# Side-chain swaps in a nanobody against a DUF4440 protein

Our target is a DUF4440 domain-containing protein from the Terrabacteria group: MNNSVEEVREVLERYIKGTYTADIPMLESVFHIEARMTGYLGDQLLIGTPAPFIEDMGSQASMKEQGIPYQAEVRDVEVNGSVAKATVHETGFRGSAELVDHFHLLCENGEWKIISKTFTTIG

Our binder starts as this nanobody: QVQLQESGGGLVQPGGSLRLSCAASGDVSRIKTVGWYRQSPGKQRELVATIFSNGFATHVYSVKGRFTISRENAKNAWYLQMNSLKPEDTGVYYCHAGFARRRESWGQGTQVTVSS

The two are predicted to dock like this:
Amino acid sequence: MNNSVEEVREVLERYIKGTYTADIPMLESVFHIEARMTGYLGDQLLIGTPAPFIEDMGSQASMKEQGIPYQAEVRDVEVNGSVAKATVHETGFRGSAELVDHFHLLCENGEWKIISKTFTTIG
Amino acid sequence: QVQLQESGGGLVQPGGSLRLSCAASGDVSRIKTVGWYRQSPGKQRELVATIFSNGFATHVYSVKGRFTISRENAKNAWYLQMNSLKPEDTGVYYCHAGFARRRESWGQGTQVTVSS
């Protein structure tokens, strides 16, 4: 087990915690400045950047403050040199939504950042 | 500023239905999210359902399949259709609008009582 896998996992854990607690600086810290976020939220195709997601998380009390049973699990971490991929499975998002997030990451100047999130709603 | 006015609460038998309405006035174009919350006697206010500006809606597990949040764009109105009501659903229901930078507006609440 090498340091890079743990570093990538740590970035995704910050993504999860930032989402759960609506910690805007934490969420901004995990995304590369050029990151894209594309996927299906319910039936709606969303193509864009992380900024609208981060803003929406900050518009209400956090899931933690509301006692929502949000859970997420990091899976399938694969690191090849300075690039990586991973999957996050989410349940209880904003109540009861279930999502799968496919992440790609890159390491730049010693820092791992999310460069792409492609996601879909599965329940 | 945005002002919210709820309506549609009342007394209903178990298994019955109610439709709550939330009408918004003012700078409604700035609304990012609308949520329905409820406060049961002796409990803290809790989330029931949320609808985002893009139309995505979600519900807490306890009401999933029974309640539906929706939006009517032409009227700047949001609804909570409440079916298969149970005594546990009794409480004051509040409409909530969320804006950028954690700014928010709340309605005054409408009472829902589910009783035989």

The site combines a polar, largely helical stretch of the target, from E55 to Q66, with a loop around R94 and S96. Binder K32 and R102 form salt bridges with target E55 and E65, binder F52 and T58 rest against target R94, and binder F56 reaches target L41 on a strand.

Every structure and outcome here is predicted, and none is measured. Numbering is sequential along each chain and follows no antibody scheme. Swaps are always in the binder, and each design is compared with the parent sequence, the best so far.

1. The F99Q, A100P variant shows improved predicted binding. In CDR3, F99 only grazes target S59, whereas Q99 makes a backbone-to-backbone hydrogen bond with it. P100 gives up alanine's faint touch on target E55. Since the new bond uses main-chain atoms, the benefit may lie in loop shape. We keep both swaps.

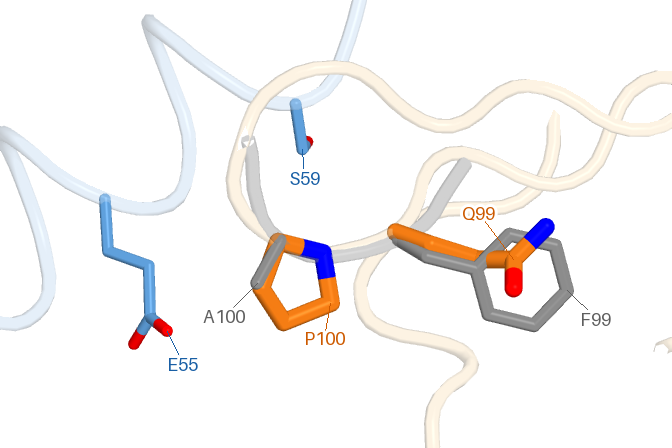
F99Q and A100P beside target E55 and S59, with old side chains gray, new ones orange and target residues blue. Each close-up shows one of several predicted models, with close polar atoms joined by dashes; the description keeps to bonds found in a majority of the models.

2. With F52Y, H59K and G98D installed, we expect a far inferior binder. No reliable pose emerges, so we reason from the old contacts. Tyrosine adds a hydroxyl where F52 of CDR2 lies against target F93 and R94. Lysine replaces a residue hydrogen-bonded to target S96, and aspartate puts charge near target S59. Any of these could be responsible.

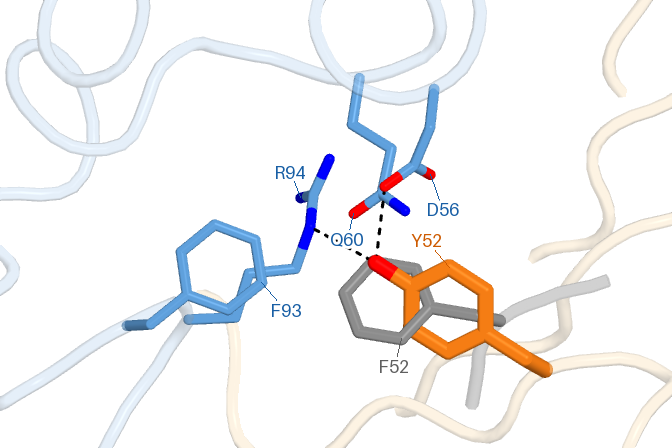
F52Y beside target D56, Q60, F93 and R94.

3. The complex bearing G98S and P100F is predicted to be much looser than with the parent sequence. Neither CDR3 position offers much contact beforehand, just G98 brushing target S59, so contacts don't explain why the pose becomes uncertain. Losing glycine's freedom or proline's rigidity might reshape the loop.

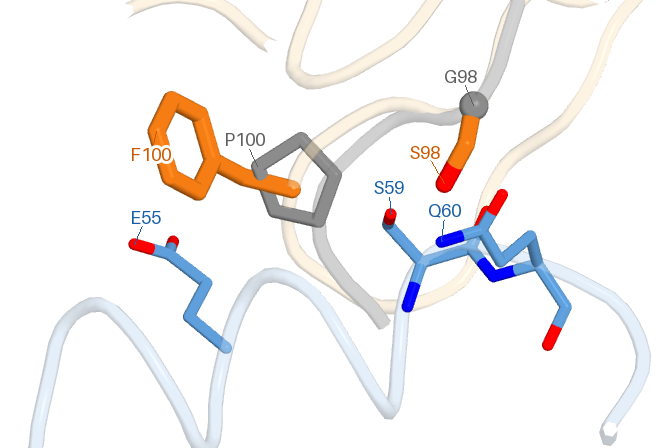
G98S and P100F near target E55, S59 and Q60.

4. The S53L, G98E, Q99L variant shows sharply reduced predicted binding. Its placement is unresolved. Leucine replaces a small polar CDR2 residue beside target D56, while the other swaps may disturb the backbone bond from binder Q99 to target S59.

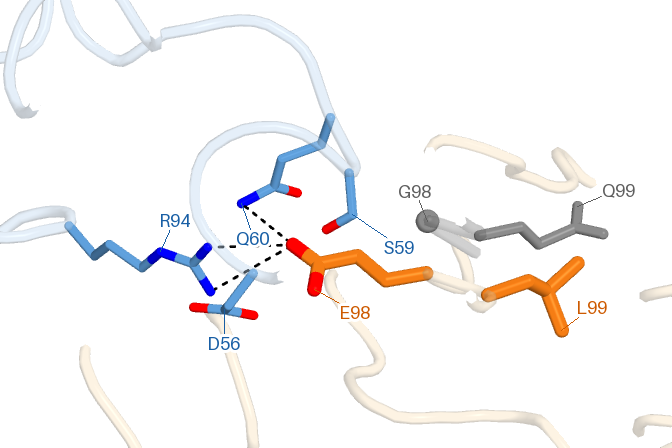
G98E and Q99L with target D56, S59, Q60 and R94.

5. With T33P and G98D, the binder is predicted to be much weaker. In the parent sequence, T33 of CDR1 hydrogen-bonds to target S59 and Q60. Proline has neither a hydroxyl nor a backbone NH, which could explain the lack of a convincing pose, but G98 changes too.

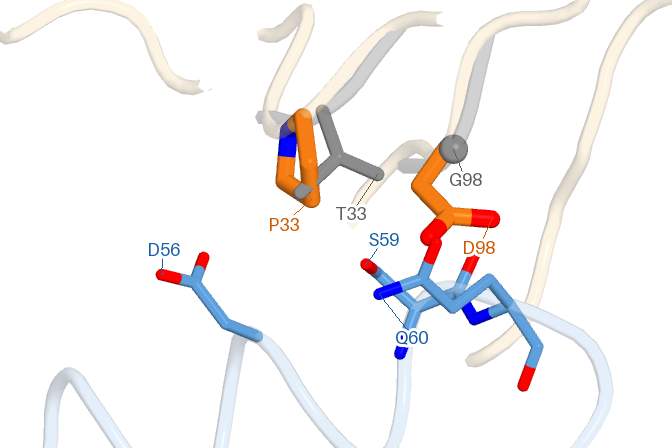
T33P and G98D beside target D56, S59 and Q60.

6. The modelled complex with F52W and T58I is likely far looser. Both original CDR2 residues lean on target R94, and T58 also hydrogen-bonds to the backbone of target A97. Tryptophan needs more room and isoleucine lacks the hydroxyl, though without a dependable pose these remain possible causes only.

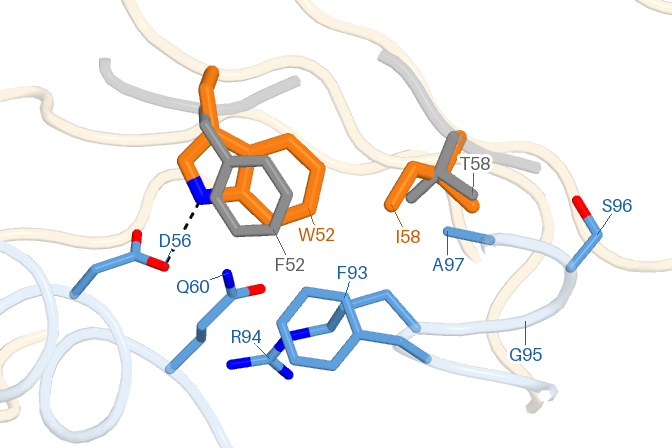
F52W and T58I by target F93, R94 and A97.

7. The T50Y, Q99L variant shows greatly reduced computed binding. T50 of CDR2 sits just within reach of target Q60 and R94, where a tyrosine ring may be too bulky. We get no trustworthy pose, and Q99L could share the blame.

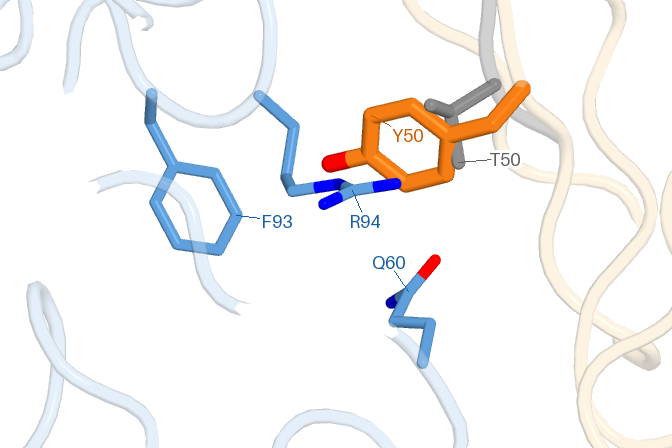
T50Y near target Q60, F93 and R94.

8. With F56V and H96T in place, we predict a far poorer binder. F56 of CDR2 covers target L41, G42, A97 and T121, while H96 of CDR3 meets target Q60. Both replacements are shorter and probably leave these surfaces uncovered, and the binder finds no clear seat.

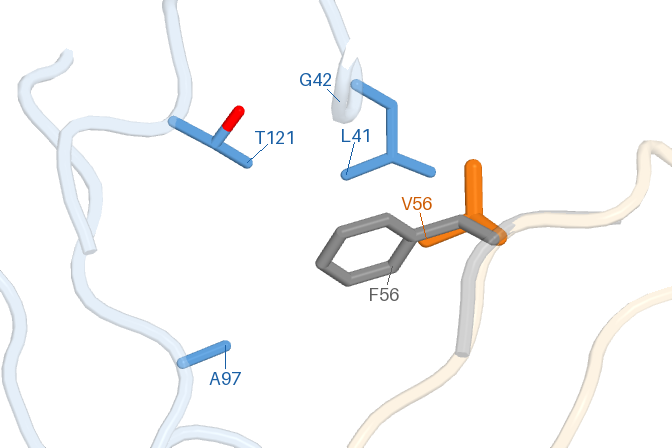
F56V with target L41, G42, A97 and T121.

9. The complex carrying N54D and R101E is expected to be much looser. N54 of CDR2 only skims target L41, Q44 and L46, and R101 of CDR3 skims target G58, so lost contacts hardly explain the uncertain pose. Negative charge may suit neither those leucines nor the acidic helix nearby.

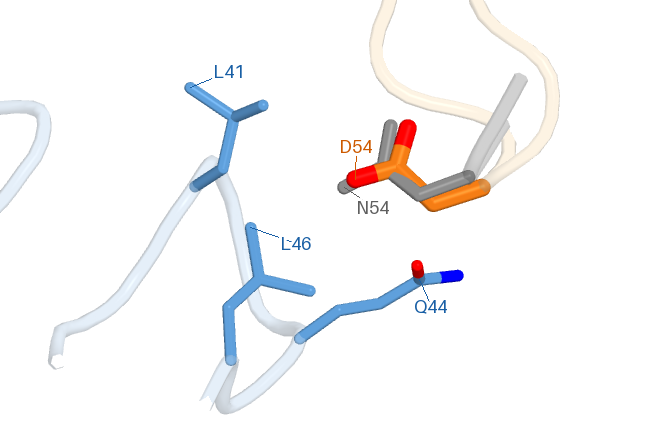
N54D beside target L41, Q44 and L46.

10. The S53T, F56V variant shows much weaker predicted binding. Threonine adds a methyl near target D56, and valine again removes the ring over target L41 and T121. Both designs with F56V lack a credible pose, suggesting that the ring matters, although neither tests it alone.

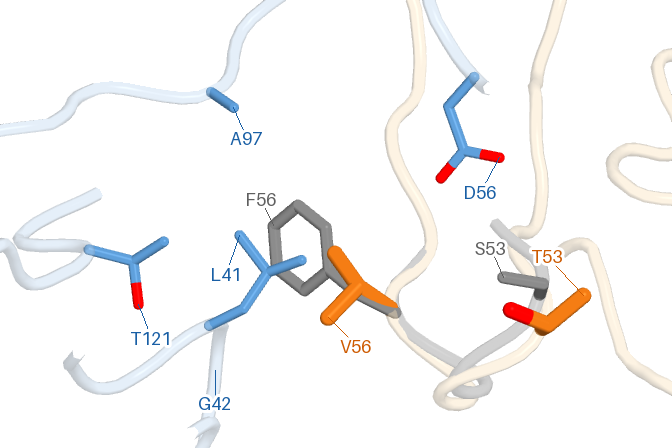
S53T and F56V near target L41, D56 and T121.

11. With S53V, G98S and R102H, we expect a far inferior binder. R102 of CDR3 lies along target S59, Q60 and A61 and pairs with target E65. Histidine, shorter and mostly neutral, is unlikely to keep that salt bridge. The pose is undetermined, and the other swaps may contribute.

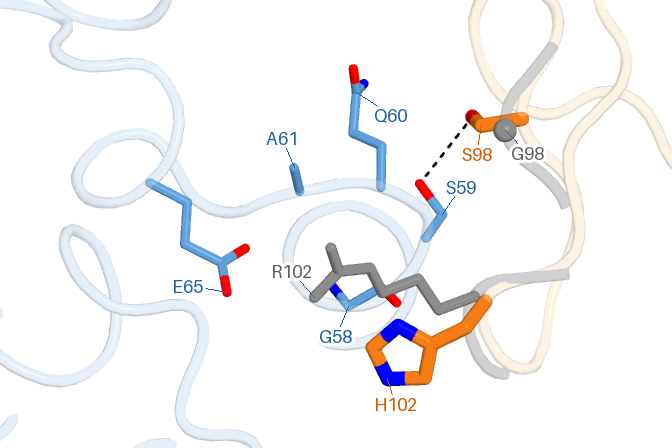
R102H and G98S with target G58 through A61 and E65.

12. The predicted complex with T50A, S53Q and R101F is much looser than with the parent sequence. The old residues make only glancing contacts, with target Q60 and R94, D56, and G58 respectively. These don't account for the failure to settle on a pose.

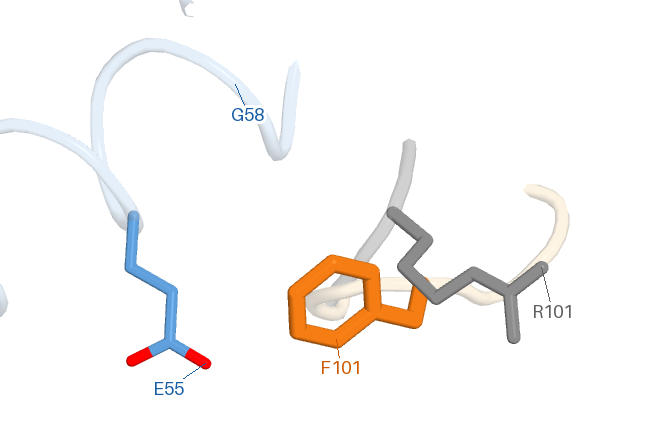
R101F near target E55 and G58.

13. The T33E, T50Q, G98S variant shows a steep fall in computed binding. Glutamate replaces a threonine nestled against target D56, so repulsion between acids is plausible. With no firm pose, we cannot separate that from added bulk at binder positions 50 and 98.

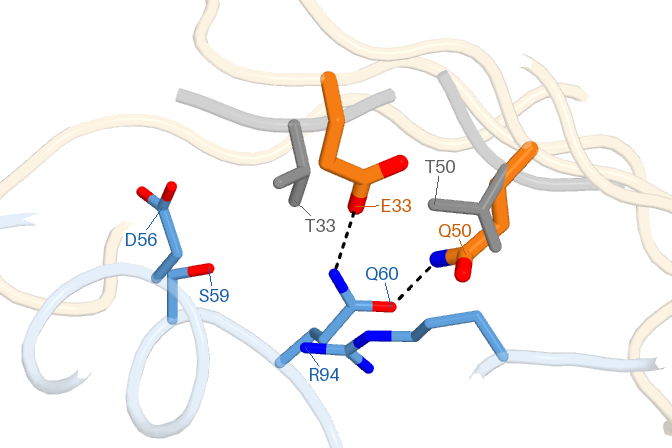
T33E and T50Q beside target D56, S59, Q60 and R94.

14. With R30K and P100I installed, we predict a superior binder. P100 has no lasting contact, but I100 rests on target E55, presumably against the carbon stem of that side chain. Position 30 in CDR1 makes no steady contact either way, so isoleucine is the likelier contributor, though unproven. Both swaps go forward.

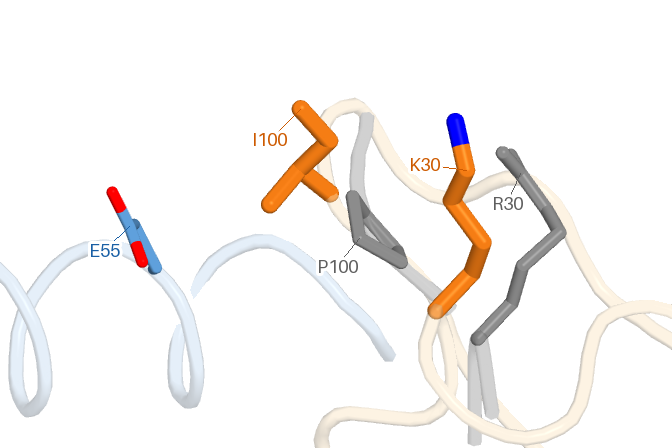
P100I and R30K with target E55.

15. The modelled complex bearing T50D, N54F and R103K is likely tighter than with the parent sequence. D50 turns a marginal contact into a salt bridge with target R94. Where N54 leans only on target L46, F54 spreads across target L41, L46, P52 and F53, a hydrophobic patch well suited to a ring. Binder position 103 has no stable contact before or after. Either new interaction could explain the gain, and we keep all three swaps.

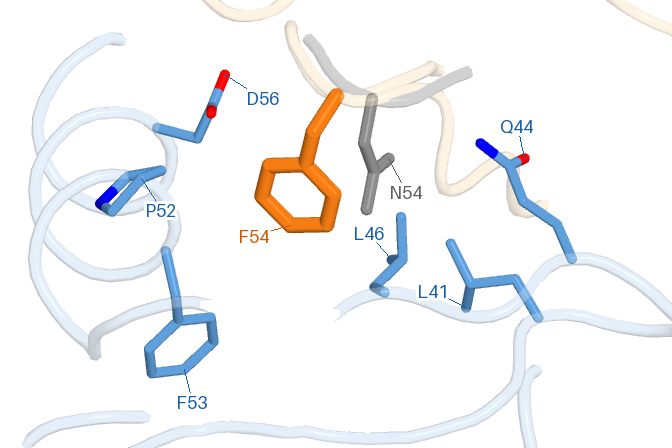
N54F among target L41, L46, P52 and F53.

16. The T33I, R101G variant shows essentially unchanged predicted binding. Isoleucine loses threonine's hydrogen bonds to target D56 and S59 but sits against D56 and Q60. Binder D50 and H96 gain hydrogen bonds to target Q60, perhaps compensating. G101 drops only a light touch on target G58. The parent sequence stays.

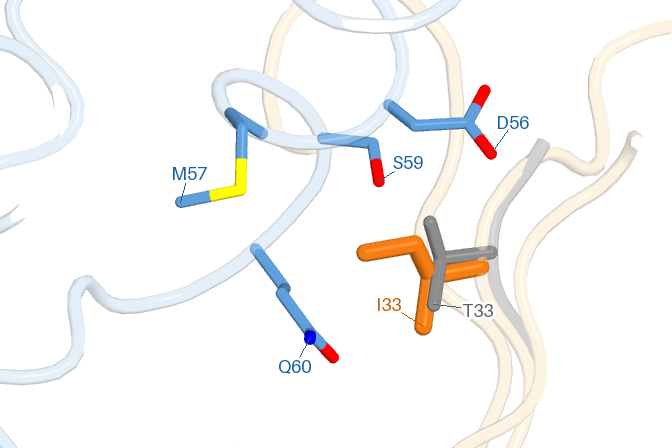
T33I beside target D56, M57, S59 and Q60.

17. With T33N, D50W and I100T, the binder is expected to be far weaker. N33 retains only a hydrogen bond to target S59. W50 lies against target Q60 and R94 but forfeits the salt bridge, and T100 lets go of target E55. Added bulk apparently cannot make up for these combined losses.

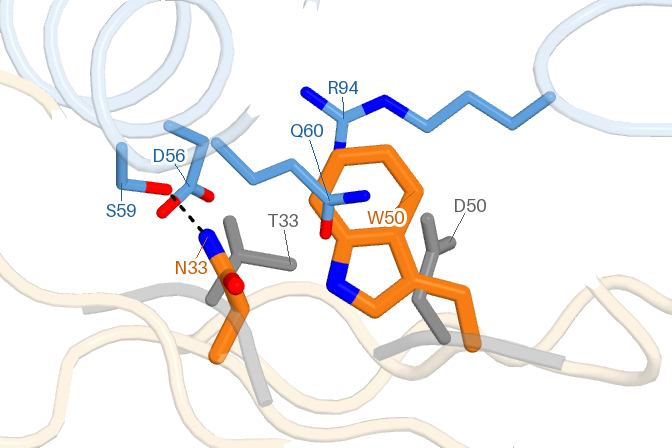
T33N and D50W with target D56, S59, Q60 and R94.

18. The complex with D50T, Q99F and I100G is predicted to be much looser. Restoring T50 removes the salt bridge to target R94, and G100 has no side chain to lay on target E55. Binder position 99 makes only faint contact either way. As in the previous design, the bridge and the packing disappear together, so we cannot rank them.

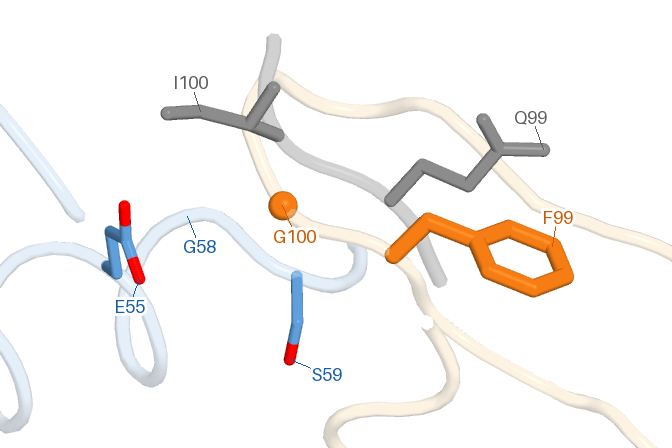
I100G and Q99F near target E55, G58 and S59.

19. The F54L, G98L, Q99I variant shows greatly reduced predicted binding. Leucine is hydrophobic but may cover target L41, L46, P52 and F53 less fully than the ring. The CDR3 swaps could also crowd the loop near target S59, and there is no reliable pose to decide between these ideas.

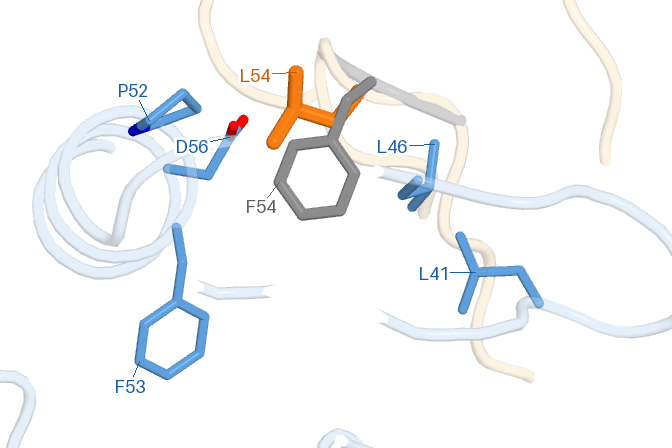
F54L among target L41, L46, P52 and F53.

The best overall is design 15, which differs from the start by R30K, T50D, N54F, F99Q, A100I and R103K. It is predicted to bind far better than the start, with moderate confidence in the modelled interface.

Here is its sequence: QVQLQESGGGLVQPGGSLRLSCAASGDVSKIKTVGWYRQSPGKQRELVADIFSFGFATHVYSVKGRFTISRENAKNAWYLQMNSLKPEDTGVYYCHAGQIRRKESWGQGTQVTVSS

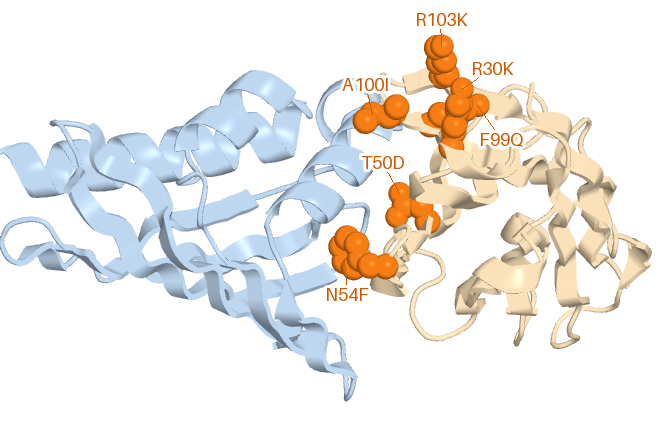
The whole final complex, with the target pale blue, the binder pale orange and side chains that differ from the start as orange spheres.

So what does this target want? The predictions favor three phenylalanines in CDR2: F52 against target F53, M57, F93 and R94, F54 on the patch around target L46, and F56 over target L41, L99 and T121. Around them they favor complementary charges, with binder D50 facing target R94, binder K32 facing target E55, and binder R102 facing target E65. Binder T33, S53, T58 and H59 supply hydrogen bonds, although isoleucine is tolerated at 33 alongside R101G. In CDR3, the preferred run is glycine at 98, glutamine at 99 and an isoleucine at 100 that reaches target E55.

The predictions argue against shrinking the rings at binder positions 54 and 56, enlarging the one at 52, or giving up the salt bridges at 50 and 102. Every design that replaces binder G98 also fares much worse. Because the swaps always come in groups, each of these preferences remains an inference.